Engineer: The target is the putative monooxygenase from Marinomonas spartinae; the sequence used may be one domain of it. Target sequence: MTSELVLVANITAHSGKGEELKKALEALLKPTRAEDGCLQYDLHQSNTNPDGFVYFERWANRDVWLEHMKTDHIKTFLEVTKTIIAQFDVTELHKIG
The starting binder is a nanobody. Starting sequence: QVQLVESGGGSVQAGGSLRLSCAASGSISVFSIYGWFRQAPGKEREGVAALRGNGGRTYYADSVKGRFTVSLDNAKNTVYLQMNSLKPEDTALYYCAARHFFTTRPLDVELYLYWGQGTQVTVSA

Modelled complex:
Amino acid sequence: MTSELVLVANITAHSGKGEELKKALEALLKPTRAEDGCLQYDLHQSNTNPDGFVYFERWANRDVWLEHMKTDHIKTFLEVTKTIIAQFDVTELHKIG
Amino acid sequence: QVQLVESGGGSVQAGGSLRLSCAASGSISVFSIYGWFRQAPGKEREGVAALRGNGGRTYYADSVKGRFTVSLDNAKNTVYLQMNSLKPEDTALYYCAARHFFTTRPLDVELYLYWGQGTQVTVSA
């Protein structure tokens, strides 16, 4: 039995602020991928909405992901994007196939 | 740096009402969701109610549904919890909390990053 956590994080900037959000999201890639228990951390931009982005994430377990959400790079991200992000929705999943 | 300060707690007889307030020192509109939580002596902290920061959907624990109402006043940077038909089992320390992202489990305490100090609610039989 695996306790692996899969996430889809859907993050959308306010209209016209997609470029600012993209830079902030890209800055998370290296420090997040270096965290213990980060198995996958992939950033995507919508093909039809330049202000819309998705992370596809895999974590060793949910506790590791909760620790990730408390890191300095996440705290910095949240502070610099507080007026940029219009929607930030996370869906927690587990693999079934 | 955001601070959350609860007020409005107190003692009330069963069947009574109280309104809790949670004032934010920063802009309240930057958070995706606000939640009210409570902790009774000897019990774990539990989610009570939540409200999306854009003034949209609300969420309630089954034990308070129909009795409690969460609301947001952007002009005052304040989240409210109106508690009606109070019962002794509602006695607890009540906390306001916030986070920058929404999940499909809005009452899950583990992901809230900003917390107030709490305000006590005591309901007498």
């Amino acid at each position: 039995m695996t306790s692996e956590l899969v996430l889809v994080a859907n993050i959308t900037a306010h209209s016209g602020k997609g470029e600012e959000l993209k830079k902030a999201l890209e800055a998370l890639l290296k420090p997040t991928r270096a965290e213990d228990g980060c198995l996958q951390y992939d950033l995507h931009q919508s093909n039809t909405n330049p202000d819309g982005f998705v992370y596809f994430e895999r974590w060793a377990n949910r506790d590791v992901w909760l620790e990730h959400m408390k890191t300095d790079h996440i705290k910095t991200f949240l502070e610099v994007t507080k007026t940029i992000i219009a929607q930030f929705d996370v869906t927690e999943l587990h693999k079934i196939g | 740096q955001v601070q959350l300060v609860e007020s409005g707690g107190g003692s009330v007889q069963a069947g009574g009402s109280l309104r809790l307030s949670c004032a934010a020192s920063g802009s309240i509109s930057v958070f995706s969701i606000y939640g009210w939580f409570r902790q009774a002596p000897g019990k774990e902290r539990e989610g009570v109610a939540a409200l999306r920061g854009n003034g949209g959907r609300t969420y309630y624990a089954d034990s308070v549904k129909g009795r409690f109402t969460v609301s947001l006043d952007n002009a005052k940077n304040t989240v409210y919890l109106q508690m009606n038909s109070l019962k002794p089992e509602d006695t607890a320390l009540y906390y306001c909390a916030a986070r920058h992202f929404f999940t499909t489990r809005p009452l899950d305490v583990e992901l809230y990053l900003y917390w107030g100090q709490g305000t006590q609610v005591t309901v007498s039989a």
All structures and binding effects discussed here come from computation; none has been measured.

Engineer: The first candidate is V30Q, in CDR1, counting residues straight along the chain. It trades a greasy, branched side chain for a longer polar one. What does V30Q do to the binder's affinity for the target?

Analyst: Nothing meaningful; predicted affinity holds steady, so the baseline stays as the starting design. The model can't place either Val30 or Gln30 against the target with any confidence. There is no reliable contact to compare, and the structures don't explain the result.

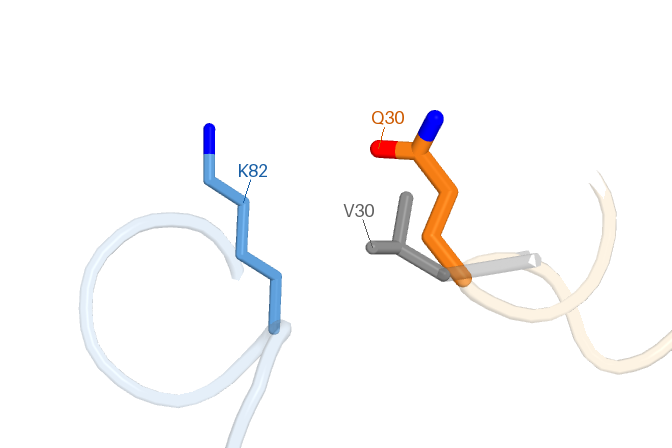
Close-up of V30Q, with the old side chain gray, the new one orange and the target's Lys82 blue. Only one of the repeated predictions is pictured each time, with dashes for its possible hydrogen bonds; some don't hold up in repeat predictions, and the text doesn't count them.

Engineer: Next is R52Y/F101L, made on that same starting design. Arg52 in CDR2 loses its positive charge and becomes an aromatic Tyr, while Phe101 in CDR3 becomes the smaller, non-aromatic Leu. Is R52Y/F101L likely to be harmful to binding?

Analyst: Yes, it is predicted to be harmful, and the baseline is unchanged. The binding pose is still uncertain at both positions, before and after, so no contact can be blamed. With two mutations made together, the loss can't be assigned to either one from this candidate.

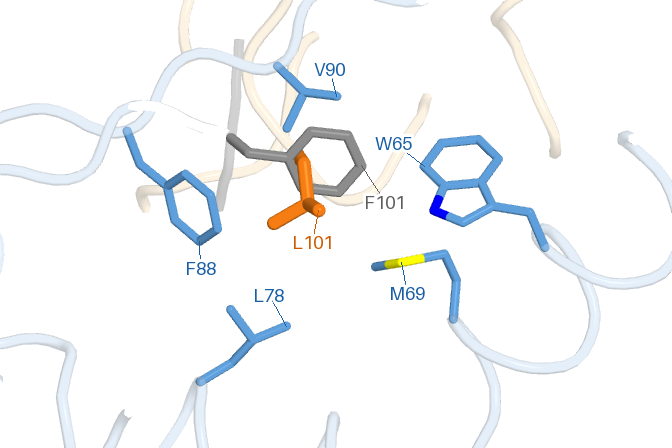
Close-up of F101L, with the target's Trp65, Met69, Leu78, Phe88 and Val90.

Engineer: H100F/R105S changes two CDR3 residues. His100 becomes a fully apolar aromatic, and Arg105 becomes a small, uncharged Ser. Claim: the H100F/R105S variant and the baseline bind the target about equally. True or false?

Analyst: False; the variant is predicted to bind far better, and both mutations go into the new baseline. Phe100 now has a confident place against the target's Met69, Ile74, Leu78 and Phe88, whereas His100 had no reliable position. An apolar ring probably suits that greasy patch better than the more polar His. Ser105 makes no lasting contact with the target. Even so, the two mutations arrive together, so the gain belongs to the pair.

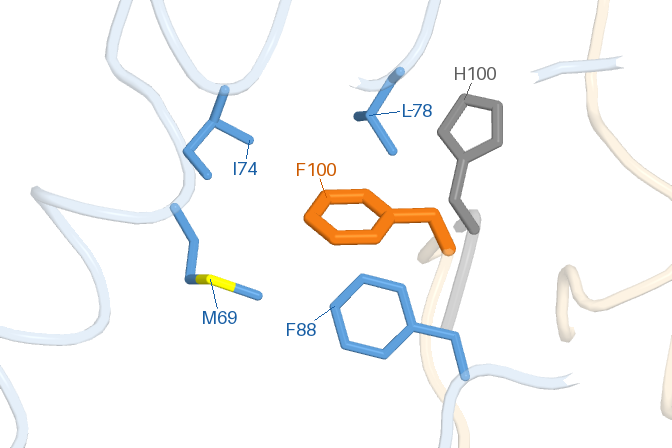
Close-up of H100F, with the target's Met69, Ile74, Leu78 and Phe88.

Engineer: On that new baseline, L113R puts a long, positively charged side chain in place of an apolar one, late in CDR3. Judge the L113R variant: does binding to the target drop?

Analyst: Yes, it drops a long way in the predictions, and the mutation is left out. In the baseline, Leu113 rests against the target's Met69 and Lys70. Arg113 has no dependable position. A likely reason is charge: an added positive group is a poor match for a spot beside a lysine.

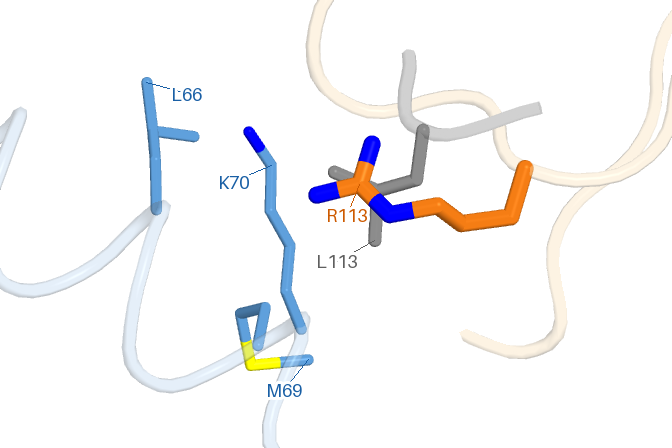
Close-up of L113R, with the target's Leu66, Met69 and Lys70.

Engineer: N54S/T103S makes two small polar swaps. Asn54 in CDR2 becomes Ser, and Thr103 in CDR3 loses a methyl group to become Ser. Had the design carried N54S/T103S, would the binder have held onto the target more firmly?

Analyst: No, about as firmly as before, by prediction, so the baseline stands. Asn54 has no stable contact with the target at this stage, and neither does Ser54. Thr103 packs against the target's Val90, and Ser103 keeps only a light touch there. Losing one methyl group is a small change, which may be why the computed effect is small too.

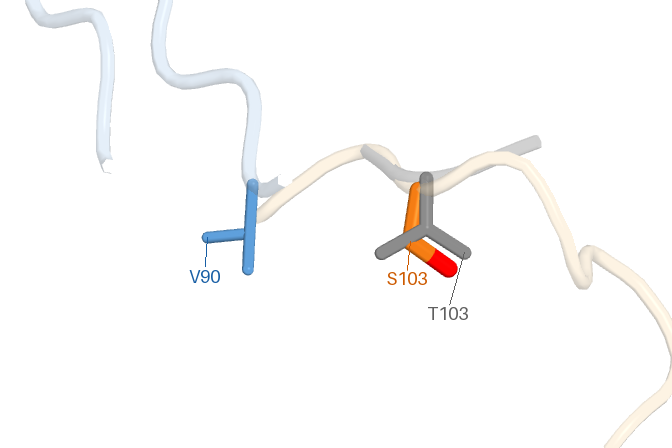
Close-up of T103S, with the target's Val90.

Engineer: F101L comes back, this time alone and on the improved baseline. The aromatic ring in CDR3 again gives way to a smaller, flexible Leu. Claim: the F101L variant is a better binder than the baseline. Agree or disagree?

Analyst: Disagree; it is predicted to bind far worse, and Phe101 stays. In the baseline, that ring lies against the target's Trp65, Met69, Phe88 and Val90. With Leu101, the model no longer settles on a trustworthy pose. Leu is still apolar, so greasiness alone doesn't seem to be enough; the breadth of an aromatic ring probably matters here.

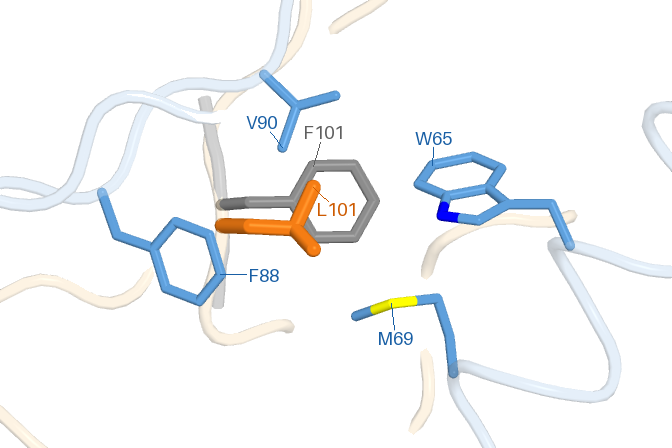
Close-up of F101L, with the target's Trp65, Met69, Phe88 and Val90.

Engineer: D108F, also in CDR3, swaps a negatively charged side chain for a large apolar ring. What does D108F do to the binder's affinity for the target?

Analyst: It lowers it greatly, according to the predictions, and the baseline keeps Asp108. That residue forms a salt bridge with the target's Arg62. Phe108 can't be placed reliably, and it has no charge with which to replace the bridge. Losing that charge pairing is the likeliest reason for the fall.

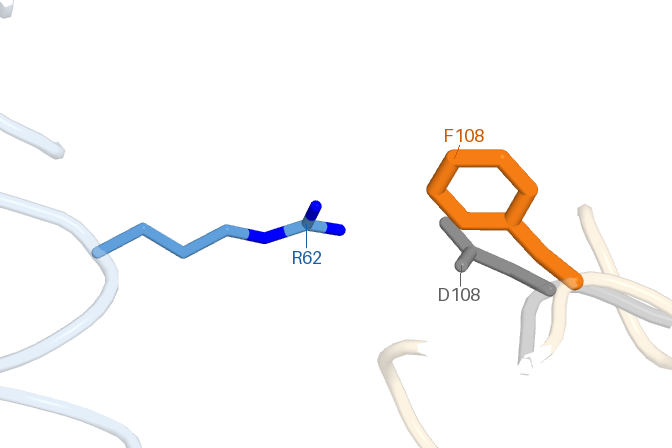
Close-up of D108F, with the target's Arg62.

Engineer: S32F/L113R pairs a mutation in CDR1, small polar Ser to a large aromatic, with the Arg at position 113 seen earlier. Is S32F/L113R likely to be harmful to binding?

Analyst: Yes, likely harmful by prediction, so neither mutation is kept. Position 32 has no steady contact with the target before or after. Leu113's packing on the target's Met69 and Lys70 gives way to an Arg113 hydrogen bond to the backbone of Met69, with the new positive charge sitting close to the target's Lys75. The whole pose also shifts. Ser27 gains packing on Lys82 and Leu111 on Leu66, but Phe100 loses Met69, Ile74 and Phe88. Like charges near each other may contribute, though this pair alone can't show which mutation does what.

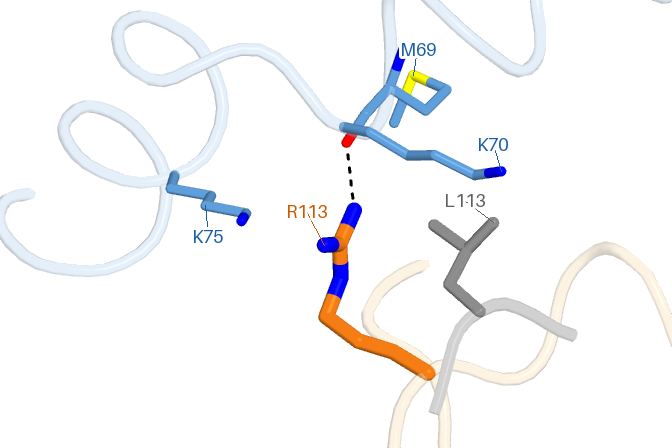
Close-up of L113R, with the target's Met69, Lys70 and Lys75.

Engineer: F101W keeps an aromatic at position 101 but makes it larger. Claim: the F101W variant and the baseline bind the target about equally. True or false?

Analyst: False; the variant is predicted to bind worse, and Phe101 remains in the baseline. Trp101 keeps all of Phe101's partners, Trp65, Met69, Phe88 and Val90, and adds the target's Leu66. Meanwhile, the binder's Leu111 loses its packing on Trp65. The bulkier side chain may crowd its neighbor, so that an extra contact in one place costs one in another.

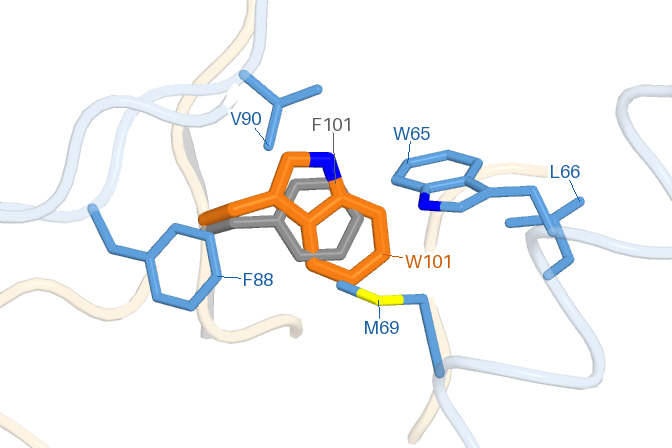
Close-up of F101W, with the target's Trp65, Leu66, Met69, Phe88 and Val90.

Engineer: E110Q, in CDR3, removes a negative charge while keeping nearly the same size and shape. Judge the E110Q variant: does binding to the target drop?

Analyst: No, it holds steady in the predictions, and the baseline keeps Glu110. Glu110 forms a salt bridge with the target's Arg62, and Gln110 forms a hydrogen bond to the same residue. Gln is polar and similar in size, so it can probably stand in well enough at this position.

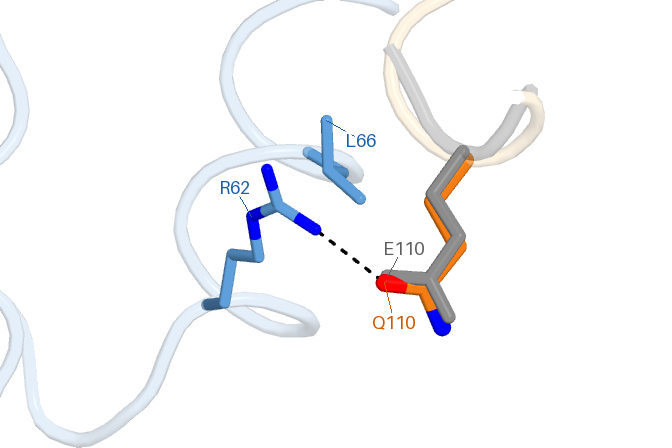
Close-up of E110Q, with the target's Arg62 and Leu66.

Engineer: F100W/F101W enlarges two neighboring CDR3 aromatics at once. Had the design carried F100W/F101W, would the binder have held onto the target more firmly?

Analyst: No, less firmly, by prediction, and both Phe residues stay. Phe100 packs on the target's Met69, Ile74, Leu78 and Phe88, while Trp100 keeps only Leu78. Trp101 again adds Leu66 to its existing partners, and Leu111 again loses Trp65. Thr103 swaps its packing on Val90 for a hydrogen bond to that residue's backbone. Two wider rings side by side may not fit the space that two Phe rings fill. F101W is already unfavorable alone, so the share due to F100W remains open.

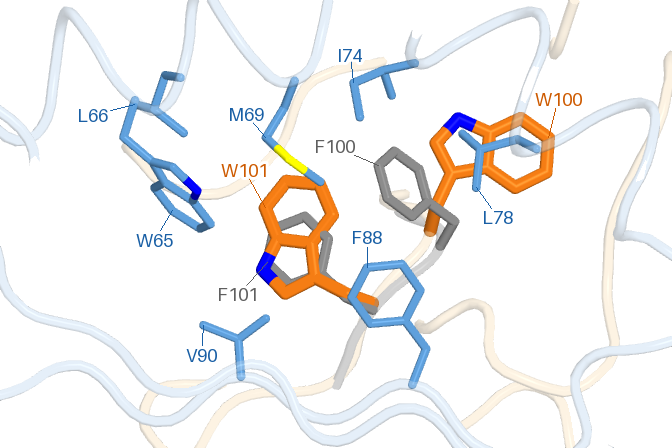
Close-up of F101W and F100W, with the target's Trp65, Leu66, Met69, Ile74, Leu78, Phe88 and Val90.

Engineer: Y114R, at the end of CDR3, replaces an aromatic ring with a flexible, positively charged chain. Claim: the Y114R variant is a better binder than the baseline. Agree or disagree?

Analyst: Disagree; it is predicted to bind far worse, so Tyr114 stays. Tyr114 itself only grazes the target's Leu78, and Arg114 has no stable contact at all. The larger change is next door, where Phe100 loses Met69, Ile74 and Phe88. A charged group probably sits badly beside this apolar patch and may disturb the packing around it.

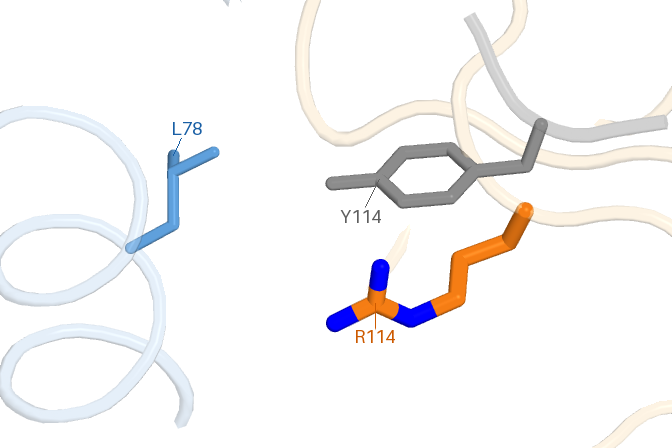
Close-up of Y114R, with the target's Leu78.

Engineer: S27G/D108S trims two side chains. Ser27 in CDR1 becomes Gly, with no side chain beyond a hydrogen, and Asp108 in CDR3 becomes a short, neutral Ser. What does S27G/D108S do to the binder's affinity for the target?

Analyst: It lowers it, by prediction, and the baseline is unchanged. Ser27 has only a faint contact with the target's Lys82, which Gly27 gives up. Asp108 loses its salt bridge with Arg62, and Ser108 finds no steady partner. Phe100 also comes away from Met69 and Ile74, and Thr103 from Val90. The missing negative charge is a plausible cause, but the two mutations aren't separated here.

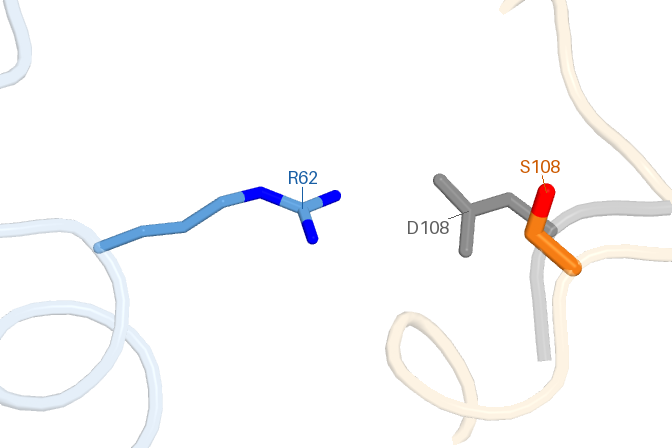
Close-up of D108S, with the target's Arg62.

Engineer: R52I/L111F changes CDR2 and CDR3 together. Arg52 becomes an apolar, uncharged Ile, and Leu111 becomes a larger aromatic. Is R52I/L111F likely to be harmful to binding?

Analyst: Yes, it is predicted to be very harmful, and neither mutation is carried forward. The baseline's Arg52 forms a salt bridge with the target's Asp89, and its Leu111 packs on Arg62 and Trp65. The model has no clear placement for either replacement. Ile can't pair with an acid, which probably accounts for part of the loss, but the effect of L111F can't be separated from it.

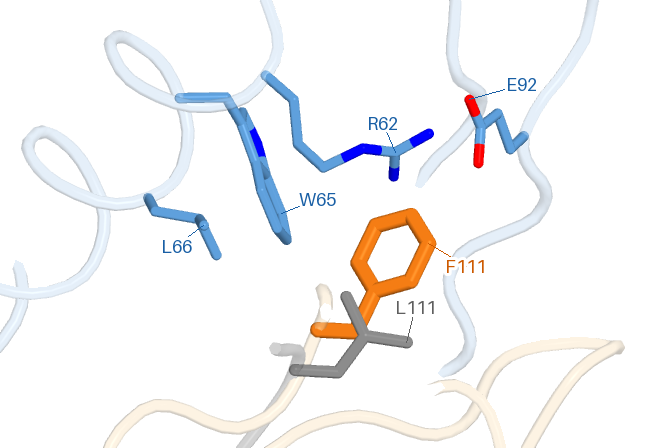
Close-up of L111F, with the target's Arg62, Trp65, Leu66 and Glu92.

Engineer: D108L returns to position 108, now with a medium-sized apolar side chain in place of the acid. Claim: the D108L variant and the baseline bind the target about equally. True or false?

Analyst: False; the variant is predicted to bind worse, and Asp108 is retained. Its salt bridge with the target's Arg62 shrinks to a glancing contact from Leu108. Glu110 loses its own bridge to Arg62 as well. As with Phe and Ser at this position, the replacement lacks the negative charge that Arg62 can pair with, and that is the likely reason.

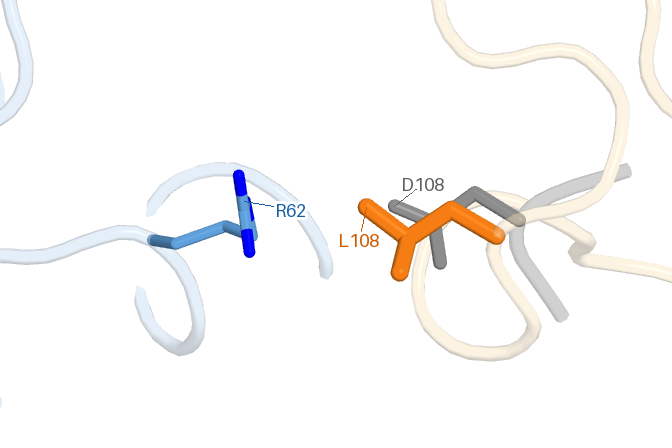
Close-up of D108L, with the target's Arg62.

Engineer: S32F is now tested alone, without the Arg at position 113. A small polar CDR1 residue becomes a large aromatic. Judge the S32F variant: does binding to the target drop?

Analyst: No, it climbs, and by a large margin in the predictions, so S32F joins the baseline. Neither Ser32 nor Phe32 has a steady contact with the target, so any benefit must be indirect. Elsewhere, Ser27 gains a hydrogen bond to the target's Glu79 and Asn54 gains one to the backbone of Ala86, while Leu111 loses its packing on Trp65. Phe32 may help the loops settle, but the contacts don't establish how.

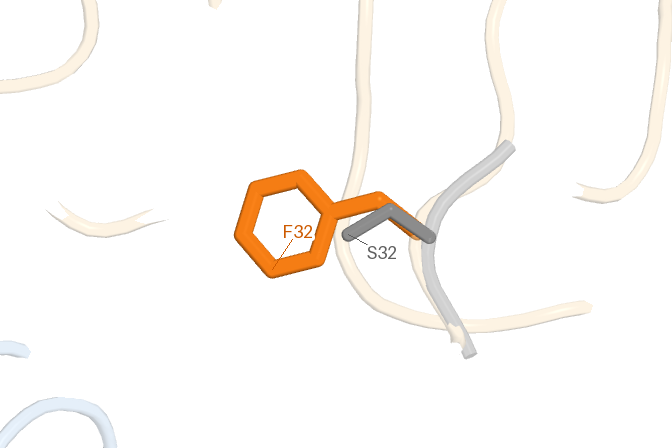
Close-up of S32F; no target residue is close enough to be drawn.

Engineer: V30A/L107F builds on that. Val30 in CDR1 shrinks to Ala, and Leu107 in CDR3 becomes an aromatic Phe. Had the design carried V30A/L107F, would the binder have held onto the target more firmly?

Analyst: Yes, more firmly, by prediction, and both mutations enter the baseline. None of the old or new side chains at these two positions has a steady contact with the target. The visible gains lie elsewhere: Ser29 packs on Lys82, and Leu111 regains its packing on Trp65. The contacts don't show how the mutations bring this about, or which of them matters more.

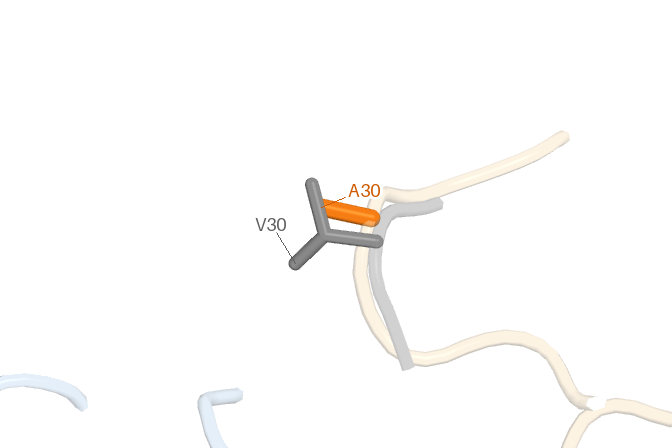
Close-up of V30A; no target residue is close enough to be drawn.

Engineer: Which design is best overall, and what does it contain?

Analyst: It is this last baseline, carrying H100F/R105S, S32F and V30A/L107F. It is predicted to bind far better than the starting design, with a confidently modelled interface. Final sequence: QVQLVESGGGSVQAGGSLRLSCAASGSISAFFIYGWFRQAPGKEREGVAALRGNGGRTYYADSVKGRFTVSLDNAKNTVYLQMNSLKPEDTALYYCAARFFFTTSPFDVELYLYWGQGTQVTVSA

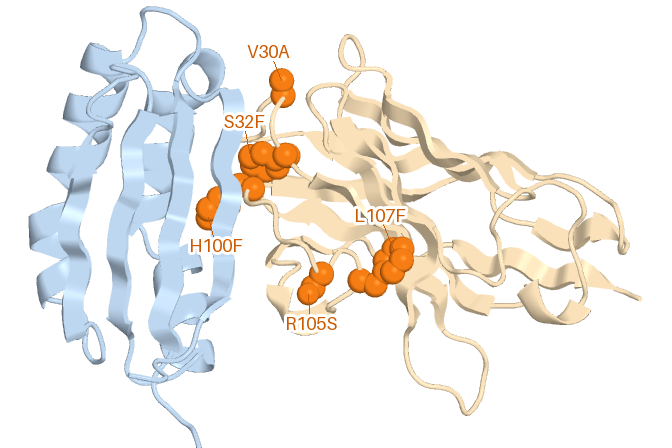
The whole final complex, with the target pale blue, the binder pale orange, and the side chains that differ from the start shown as orange spheres.

Engineer: What does this target want from a binder?

Analyst: The predictions favor an apolar, aromatic CDR3 core with charged contacts around it. Phe100 covers the target's Met69, Ile74, Leu78 and Phe88, and Phe101 covers Trp65, Met69, Phe88 and Val90. At 101, both the smaller Leu and the larger Trp are predicted to be worse, so Phe looks like the right size. At 100, Phe is favored over His, and Trp looks doubtful, though both comparisons come from paired mutations. Beside them, Phe102 pairs with Phe88 and Val90 through its backbone, and Phe31 packs on Ile85 and Phe88; neither position has been varied.

Arg62 calls for an acid at 108, since Phe, Leu and Ser there all accompany predicted losses, the Ser in a pair. Position 110 is more forgiving: Gln does about as well as Glu. Arg52 pairs with the target's Asp89, and both candidates that remove it are predicted to be worse, though always alongside a second mutation. Leu111, on Arg62 and Trp65, is best left alone until a change there is tested singly.

What to avoid is clearest at 113 and 114, where Arg is predicted to be very costly next to Met69, Lys70 and Leu78. Position 103 tolerates Ser in place of Thr, at least when paired with N54S. Finally, residues that don't touch the target still deserve attention: Phe32 brings a large predicted gain, and Ala30 with Phe107 a further one, all without steady contacts of their own.